User: How does a binder cover a patch of greasy side chains while satisfying the charges and backbone groups around it? That is the problem at this site on a YbaK/aminoacyl-tRNA synthetase-associated domain-containing protein.

The target is: MTTFDKITRLLDSRAVSFEVIEHPAEGRSDAISKIRGNKLSQAAKAMVLQVTGSTPDIRYVLAIVPGDCKVNFKNAAKLAGGKKASFAAPETAQALTGCPMGAVPPFSFNDELTLYVDKRLTGAGRVFFNAGELVRSVSLAADDYFSVIGHDRIADIAVPPAAE

The starting 79-residue minibinder is: SERLRRIEKAIILMRRQAEWFGDPEDVPDFHLDLLTASPETARLARRAFRRLAREAPDPEDREFFREVLAEFERRVREQ

The two are predicted to dock like this:
């Protein structure tokens, strides 16, 4: 069962309305947002992080932040019970997610990859993401997305774009 | 030296991560914060960036390292 199939079956099982968007292969958040016609702040950008200094010594986090934000690595490390966070090595990220480059969706189907989603996406109205493939994206209401993943996954793990 | 080799490995890893995650600014931004954290680390990082920008076998890698080196120098000047 593909990652796309896992996502759509999960959403269907929860009776959640969603839209499938087919497009040319693209994994970059800014480029795909132009293609899909969404605001960058509505894109669910997925980063696979390695956290060290925890128990066990290494933990993996799937950090989801708005497309116009950066990951707050200190906060992500603290949430995972560790001391330092960094990007996972590409081979590790691929093994944990089963996804190609740029196609990691904001869902974890792997118990060793803990999902945290930045609170700022609660205000997005709709969330948009590549759904395990570079050529297919999914969108759904932000409230429905958070209902599906669980409100206990909501965290403060982004650095917003510069303001003031 | 061993420190220079570690820094070169980190810069090469940065390139691989930037390709993987598909967002060209998040990965370099993270690494540059670490590589500019001390004058000693920054001096070694500059040497590594310059060598890789000139000598990496893949022209796309050379261009990537040139662009990141430019941002590295901008950050060092602003410190």
């Amino acid at each position: 069962m593909t990652t796309f199939d896992k996502i759509t079956r999960l959403l269907d099982s929860r009776a959640v309305s969603f839209e499938v968007i087919e497009h040319p292969a693209e994994g970059r958040s800014d480029a795909i947002s132009k293609i899909r016609g969404n605001k960058l702040s509505q894109a669910a950008k997925a980063m696979v992080l390695q956290v060290t200094g925890s128990t066990p010594d290494i933990r993996y986090v799937l950090a989801i932040v708005p497309g116009d934000c950066k990951v707050n690595f200190k906060n992500a490390a603290k949430l995972a019970g560790g001391k330092k966070a960094s990007f996972a090595a590409p081979e590790t990220a691929q093994a944990l997610t089963g996804c190609p480059m740029g196609a990691v969706p904001p869902f974890s189907f792997n118990d060793e990859l803990t999902l945290y989603v930045d609170k700022r996406l609660t205000g997005a109205g709709r969330v948009f993401f590549n759904a395990g493939e570079l050529v297919r994206s999914v969108s759904l209401a932000a409230d429905d997305y958070f209902s599906v993943i669980g409100h206990d996954r909501i965290a403060d793990i982004a650095v917003p774009p510069a303001a003031e | 030296s061993e420190r220079l080799r570690r820094i070169e490995k980190a810069i090469i890893l940065m390139r691989r991560q930037a390709e993987w995650f598909g967002d060209p600014e998040d990965v370099p931004d993270f690494h540059l914060d670490l590589l500019t954290a001390s004058p000693e680390t920054a001096r070694l990082a500059r040497r590594a960036f310059r060598r890789l920008a000139r000598e990496a076998p893949d022209p796309e890698d050379r261009e990537f390292f040139r662009e990141v080196l430019a941002e590295f120098e901008r950050r060092v000047r602003e410190q």

Reply: It has to match shape and polarity together, since burying a polar group without a partner is costly. All structures here, and all gains, losses and ties, are computed rather than measured. Each step makes substitutions in the template, the best binder so far.

User: Does changing Arg16 to Leu, Trp20 to Tyr and Phe30 to Gln impair binding?

Reply: Yes, predicted binding is impaired. In the template, Arg16 forms a salt bridge with target Glu91, Trp20 rests against target Pro90 and Met101, and Phe30 covers target Phe73 and Phe87. The variant cannot be placed reliably, so the cause is unclear.

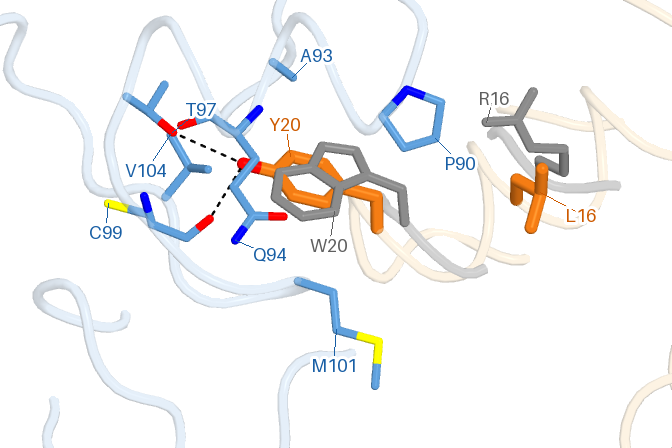
Trp20 to Tyr and Arg16 to Leu, with old side chains gray, new ones orange, and target residues including Pro90 and Met101 blue. Here and below, any dashes link polar atoms that lie close in one sampled model; the text follows the consensus of the predictions, so the two can differ.

User: Is changing Asp26 to Leu, Val27 to Leu and Asp29 to Glu likely to strengthen binding?

Reply: No, it is predicted to weaken it greatly. The template's two aspartates pair with target Lys45 and Lys70, and its Val27 touches target Phe87. Lost charge or added bulk may upset the binder's second helix, but no dependable structure shows this.

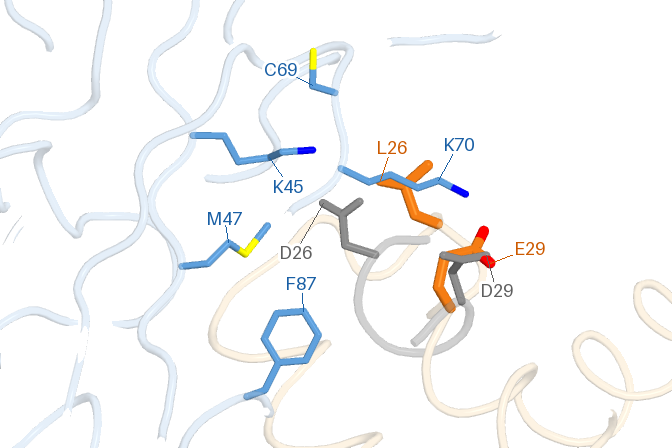
Asp26 to Leu and Asp29 to Glu, overlaid on the template's pose near target Lys45 and Lys70.

User: Could Trp20 to Tyr with His31 to Tyr cost the binder some of its grip?

Reply: No, the modelled grip tightens, and this becomes the template. Binder Tyr20 keeps tryptophan's contacts, adds target Pro100 and hydrogen-bonds to the backbone of target Cys99. A ring tipped with a hydroxyl seems to suit a greasy pocket with an available backbone group. Binder position 31 makes no lasting contact before or after, though it could contribute indirectly.

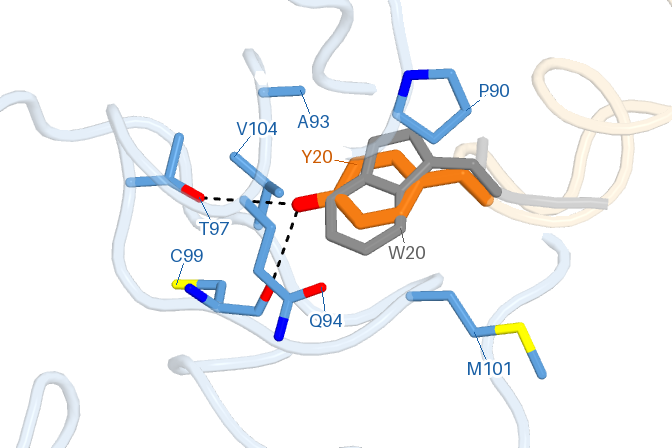
Trp20 to Tyr among target Pro90, Cys99 and Met101.

User: Predict the consequence of Leu13 to Val and Phe21 to Met for target engagement.

Reply: Probably much weaker engagement. Template Leu13 touches target Ala89, while its Phe21 sits among target Met47, Val48, Phe87 and Ala93. Flexible methionine may fill that space less well than a flat ring, although the variant's placement is uncertain.

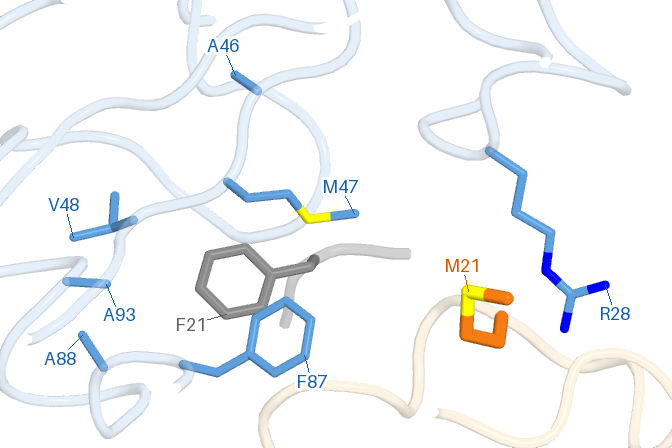
Phe21 to Met, overlaid on the template's pose near target Met47, Val48 and Phe87.

User: True or false: Gln17 to Leu with Phe30 to His would cost some binding.

Reply: True, much of the predicted binding is lost. Gln17, on the binder's first helix, hydrogen-bonds to the backbone of target Phe87 and Ala88; leucine lies in the same place but cannot make those bonds. Binder His30 still meets target Phe73 and Phe87, but is more polar and loses target Ser86. Either change could matter.

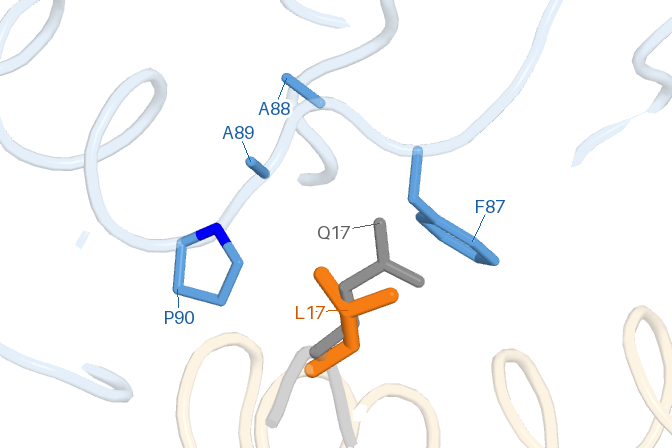
Gln17 to Leu beside target Phe87, Ala88 and Pro90.

User: Does changing Phe21 to Tyr and Asp26 to Glu impair binding?

Reply: Yes, computed binding is severely impaired. Binder Tyr21 leaves target Ala93 but gains hydrogen bonds to the backbone of target Val48 and Ala88. Binder Glu26 keeps the salt bridge and adds a bond to the backbone of target Val71. These contacts do not explain the drop; perhaps the new bonds fail to repay the cost of shedding water.

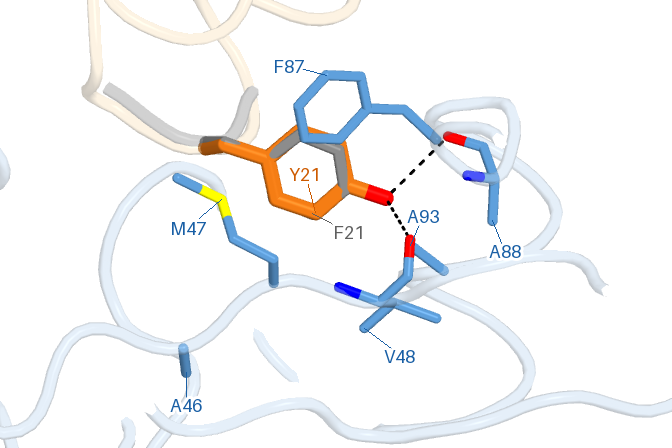
Phe21 to Tyr near target Val48, Phe87 and Ala88.

User: Is changing Tyr20 to Glu, Asp26 to His and Phe30 to Gln likely to strengthen binding?

Reply: No, expect far weaker binding. The binder adopts a different pose, with its Glu20 out of the tyrosine pocket and beside target Ser29 and Lys45. Its His26 has no stable partner, and its Gln30 retains only target Phe87. Removing both rings and a salt bridge plausibly unseats it.

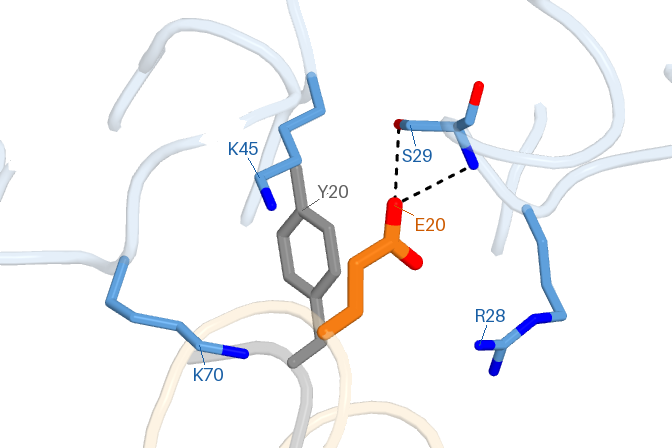
Tyr20 to Glu near target Ser29 and Lys45, with the old binder overlaid on the new pose.

User: Could Asp23 to Glu with Phe30 to Leu loosen the grip?

Reply: No, the predicted grip stays about as before, and the template is unchanged. Glu23 in the binder's loop preserves the salt bridge to target Lys45 and adds a hydrogen bond to target Ser29. Binder Leu30 touches the same residues as phenylalanine did. Conserving charge and hydrophobic cover appears sufficient here.

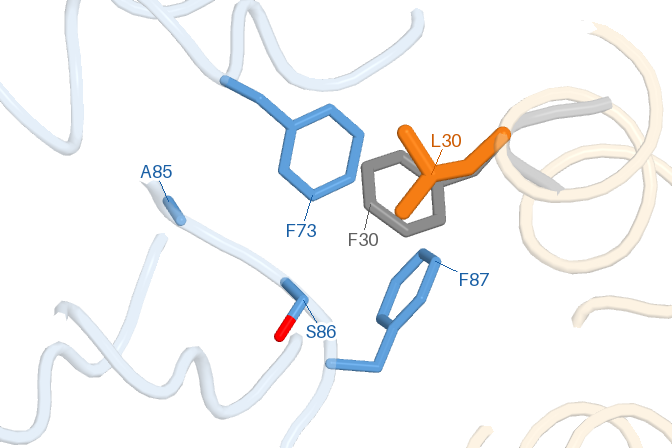
Phe30 to Leu against target Phe73, Ser86 and Phe87.

User: Predict what Gln17 to Leu, Phe21 to Ile and Asp29 to Gln do to engagement.

Reply: Probably far weaker engagement. The binder gives up an amide that bonds to target backbone, a ring beside target Met47 and a charge facing target Lys70. No trustworthy complex emerges to help separate these effects.

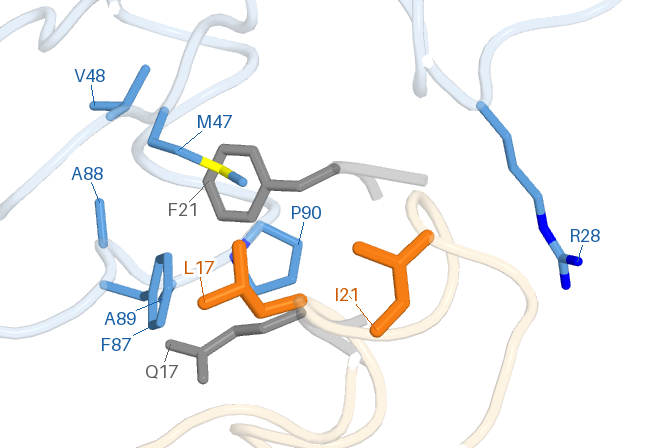
Phe21 to Ile and Gln17 to Leu, overlaid on the template's pose near target Met47 and Phe87.

User: True or false: Glu19 to Met with Phe21 to Trp would cost some binding.

Reply: True, modelled binding falls. Binder position 19 only grazes target Met101 either way. Binder Trp21 keeps phenylalanine's partners, but its neighbour Tyr20 loses target Gln94 and Val104, and binder Asp23 comes close to the like charge of target Asp30. The larger ring may be nudging its surroundings.

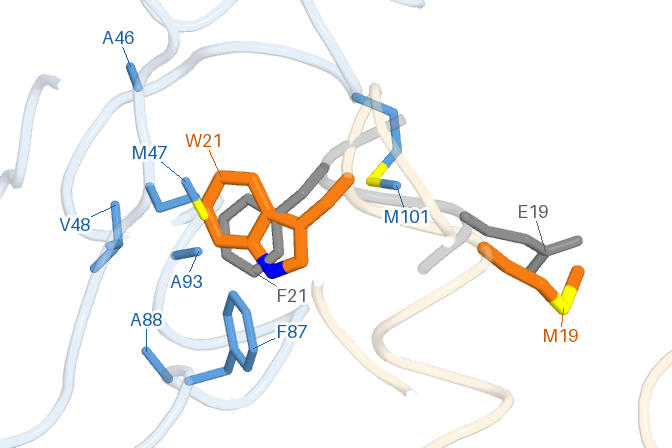
Phe21 to Trp and Glu19 to Met near target Met47, Phe87 and Met101.

User: Does changing Tyr20 to Pro and Phe21 to Met impair binding?

Reply: Yes, binding is predicted to suffer. Both rings were well surrounded by target residues, whereas their replacements merely brush target Met101. Proline also lacks a backbone NH and may distort the end of the binder's first helix.

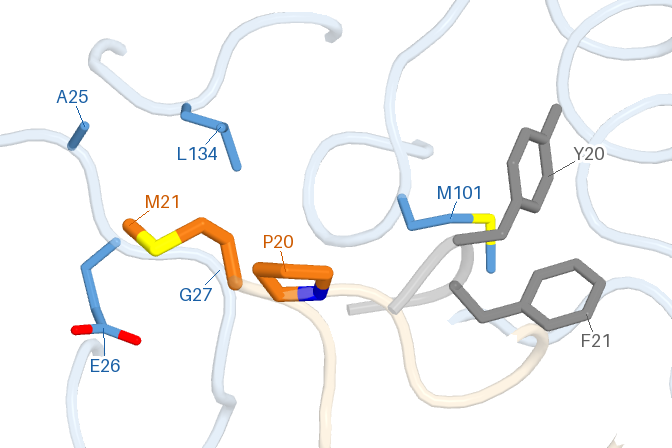
Tyr20 to Pro and Phe21 to Met near target Gly27 and Met101, with the old binder overlaid on the new pose.

User: Is changing Gln17 to Gly, Glu19 to Arg and Tyr20 to Val likely to strengthen binding?

Reply: No, computed binding weakens sharply. Binder Gly17 and Arg19 make no persistent contact, and its Val20 reaches only target Pro90 and Met101. Binder Phe21 also slips off target Met47 and Val48, suggesting that it relies on its neighbours for positioning.

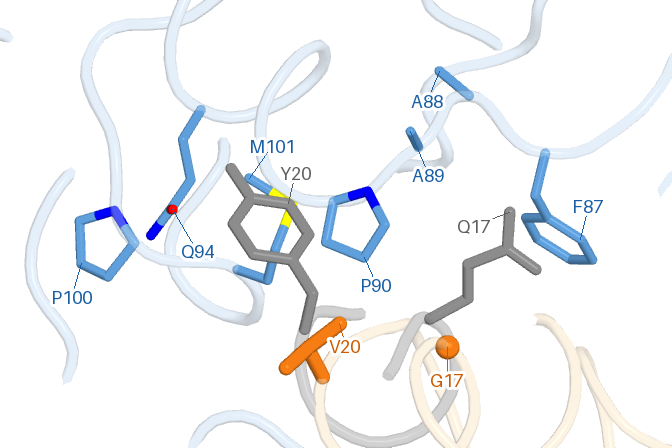
Tyr20 to Val and Gln17 to Gly near target Phe87, Pro90 and Met101.

User: Could Val27 to Tyr with Phe30 to Ala cost the binder some grip?

Reply: Yes, the predicted grip loosens greatly. Both template residues lean on target Phe87. Tyrosine may crowd it while alanine leaves target Phe73 uncovered, but the variant has no reliable pose to confirm either idea.

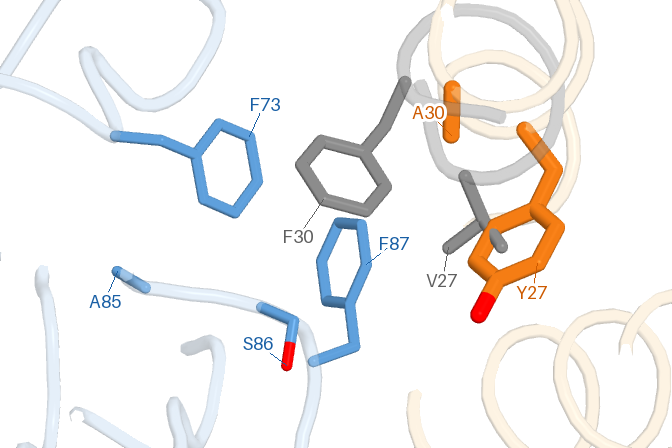
Phe30 to Ala and Val27 to Tyr, overlaid on the template's pose near target Phe73 and Phe87.

User: Predict the consequence of Tyr20 to Trp and Phe21 to Tyr for engagement.

Reply: Probably weaker engagement. Binder Trp20 lacks the hydrogen bonds to target Cys99 and Gly102. Binder Tyr21 again bonds to the backbone of target Val48 and Ala88, while binder Gln17 loses its own bond to that alanine. A new hydrogen bond can evidently come alongside the loss of an old one.

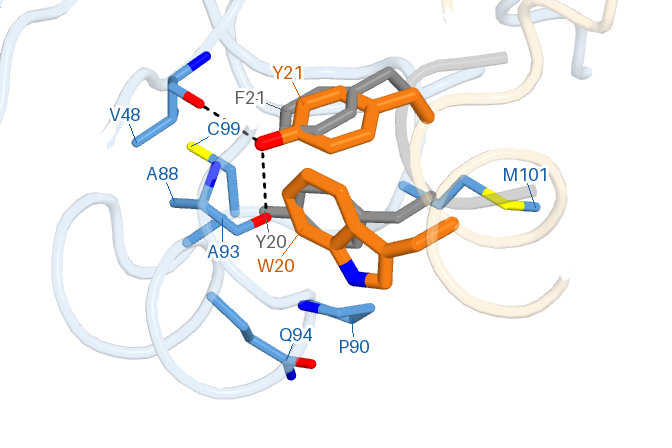
Tyr20 to Trp and Phe21 to Tyr near target Val48, Ala88 and Cys99.

User: True or false: Gly22 to Tyr, Pro24 to Asp and Asp26 to Tyr would cost some binding.

Reply: True, a large loss is expected. In the template's loop, Gly22 skims target Arg28 and Pro24 rests against it, while template Asp26 pairs with target Lys45. Losing proline's rigidity and adding bulky rings might reshape the turn, though the bound arrangement is uncertain.

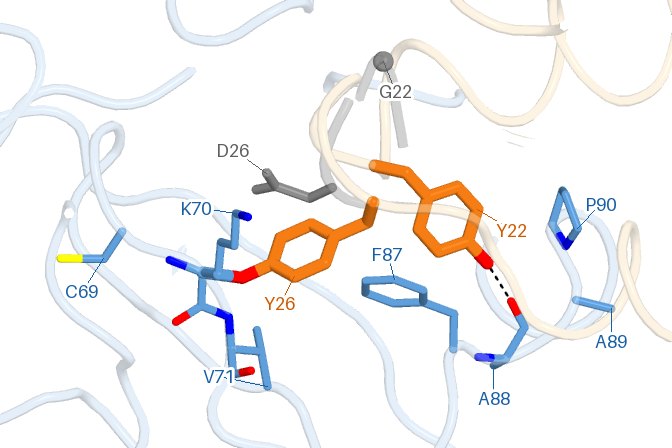
Asp26 to Tyr and Gly22 to Tyr, with target Lys70, Val71 and Phe87.

User: Does changing Gly22 to Gln, Asp26 to Leu and Phe30 to Tyr impair binding?

Reply: No, it improves predicted binding, and all three enter the template. Binder Gln22 reaches target Gly27, Arg28 and Gly102. Binder Leu26 trades a salt bridge for contact with target Met47 and Phe87, still touching target Lys70. Binder Tyr30 keeps the ring's packing and hydrogen-bonds to the backbone of target Ala85. None can take sole credit, and Asp26 to Leu appeared earlier in a much poorer variant, so its company seems to matter.

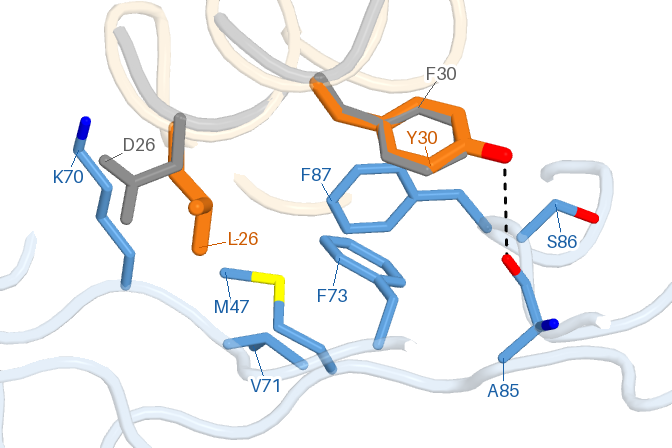
Phe30 to Tyr and Asp26 to Leu near target Met47, Ala85 and Phe87.

User: Is changing Gln17 to Arg and Tyr20 to Gln likely to strengthen binding?

Reply: No, modelled binding is far weaker. Template Tyr20 now hydrogen-bonds to target Thr97 and the backbone of target Gln94 and Cys99. Glutamine probably cannot replace its ring, and arginine may be too long to mimic binder Gln17. The variant finds no convincing placement, so both ideas are tentative.

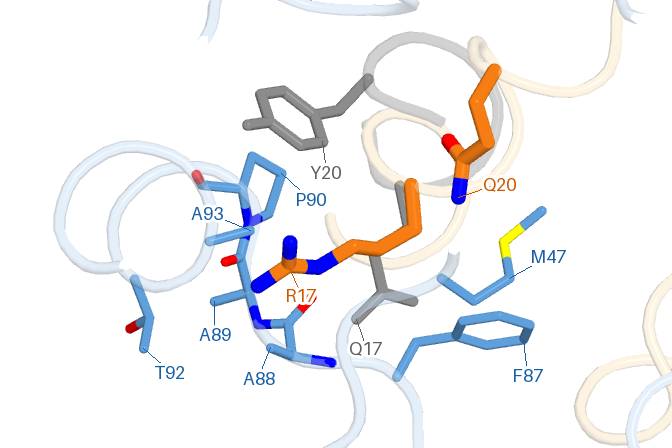
Tyr20 to Gln and Gln17 to Arg, overlaid on the template's pose near target Phe87, Pro90 and Ala93.

User: Could Lys9 to Glu with Gln17 to Leu cost some grip?

Reply: Yes, the computed grip loosens. Binder position 9 has no regular target partner with either charge. Binder Leu17 lies against target Phe87, Ala89 and Pro90 without glutamine's hydrogen bonds. Their loss is the likelier cause, although the charge reversal may contribute.

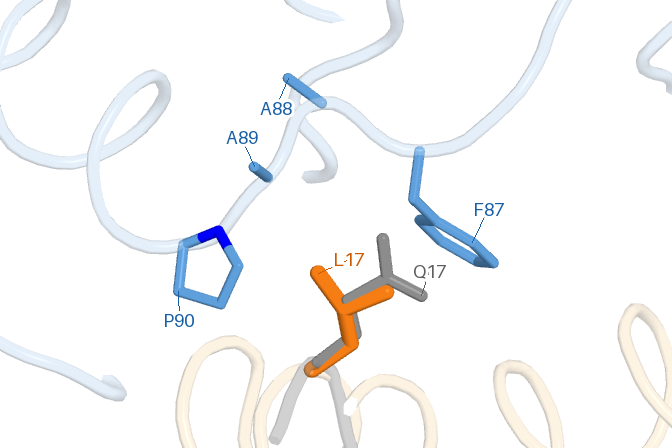
Gln17 to Leu beside target Phe87, Ala88, Ala89 and Pro90.

User: Which design comes out best, and what does this target want?

Reply: The best carries Trp20 to Tyr, Gly22 to Gln, Asp26 to Leu, Phe30 to Tyr and His31 to Tyr, and is predicted to bind far better than the starting design.

Its sequence is: SERLRRIEKAIILMRRQAEYFQDPELVPDYYLDLLTASPETARLARRAFRRLAREAPDPEDREFFREVLAEFERRVREQ

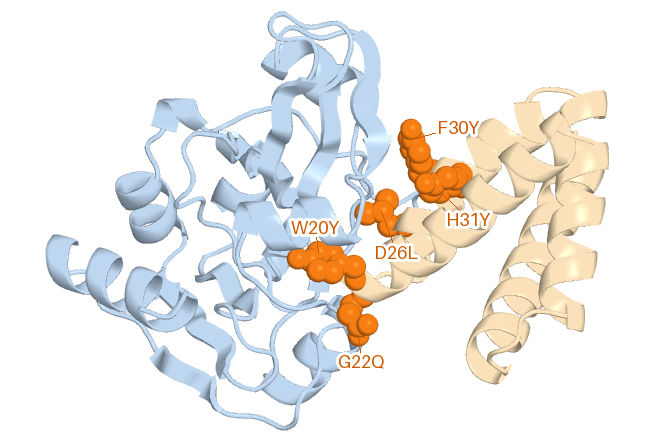
The whole final complex, with the target pale blue, the binder pale orange and side chains that differ from the start as orange spheres.

The predictions favor a core of three residues on the binder's first helix: Gln17 to bond with the backbone of target Phe87 and Ala88, Tyr20 to fill the pocket around target Pro90 and Met101 while making hydrogen bonds, and Phe21 to fit against target Met47 and Val48. On the second helix, they favor Leu26, Val27 and Tyr30 around target Phe87, with leucine apparently tolerated at position 30. At the edges, binder Gln22 and Pro24 meet target Arg28, and binder Arg16, Asp23 and Asp29 pair with target Glu91, Lys45 and Lys70, respectively.

Because the substitutions came in groups, each preference is an inference. Still, the predictions argue against replacing binder Gln17 or Phe21, even with another aromatic at 21, against removing the aromatic ring at 20, and against alanine, glutamine or histidine at 30. They favor keeping the hydrophobic fit and adding hydrogen bonds only where that fit survives.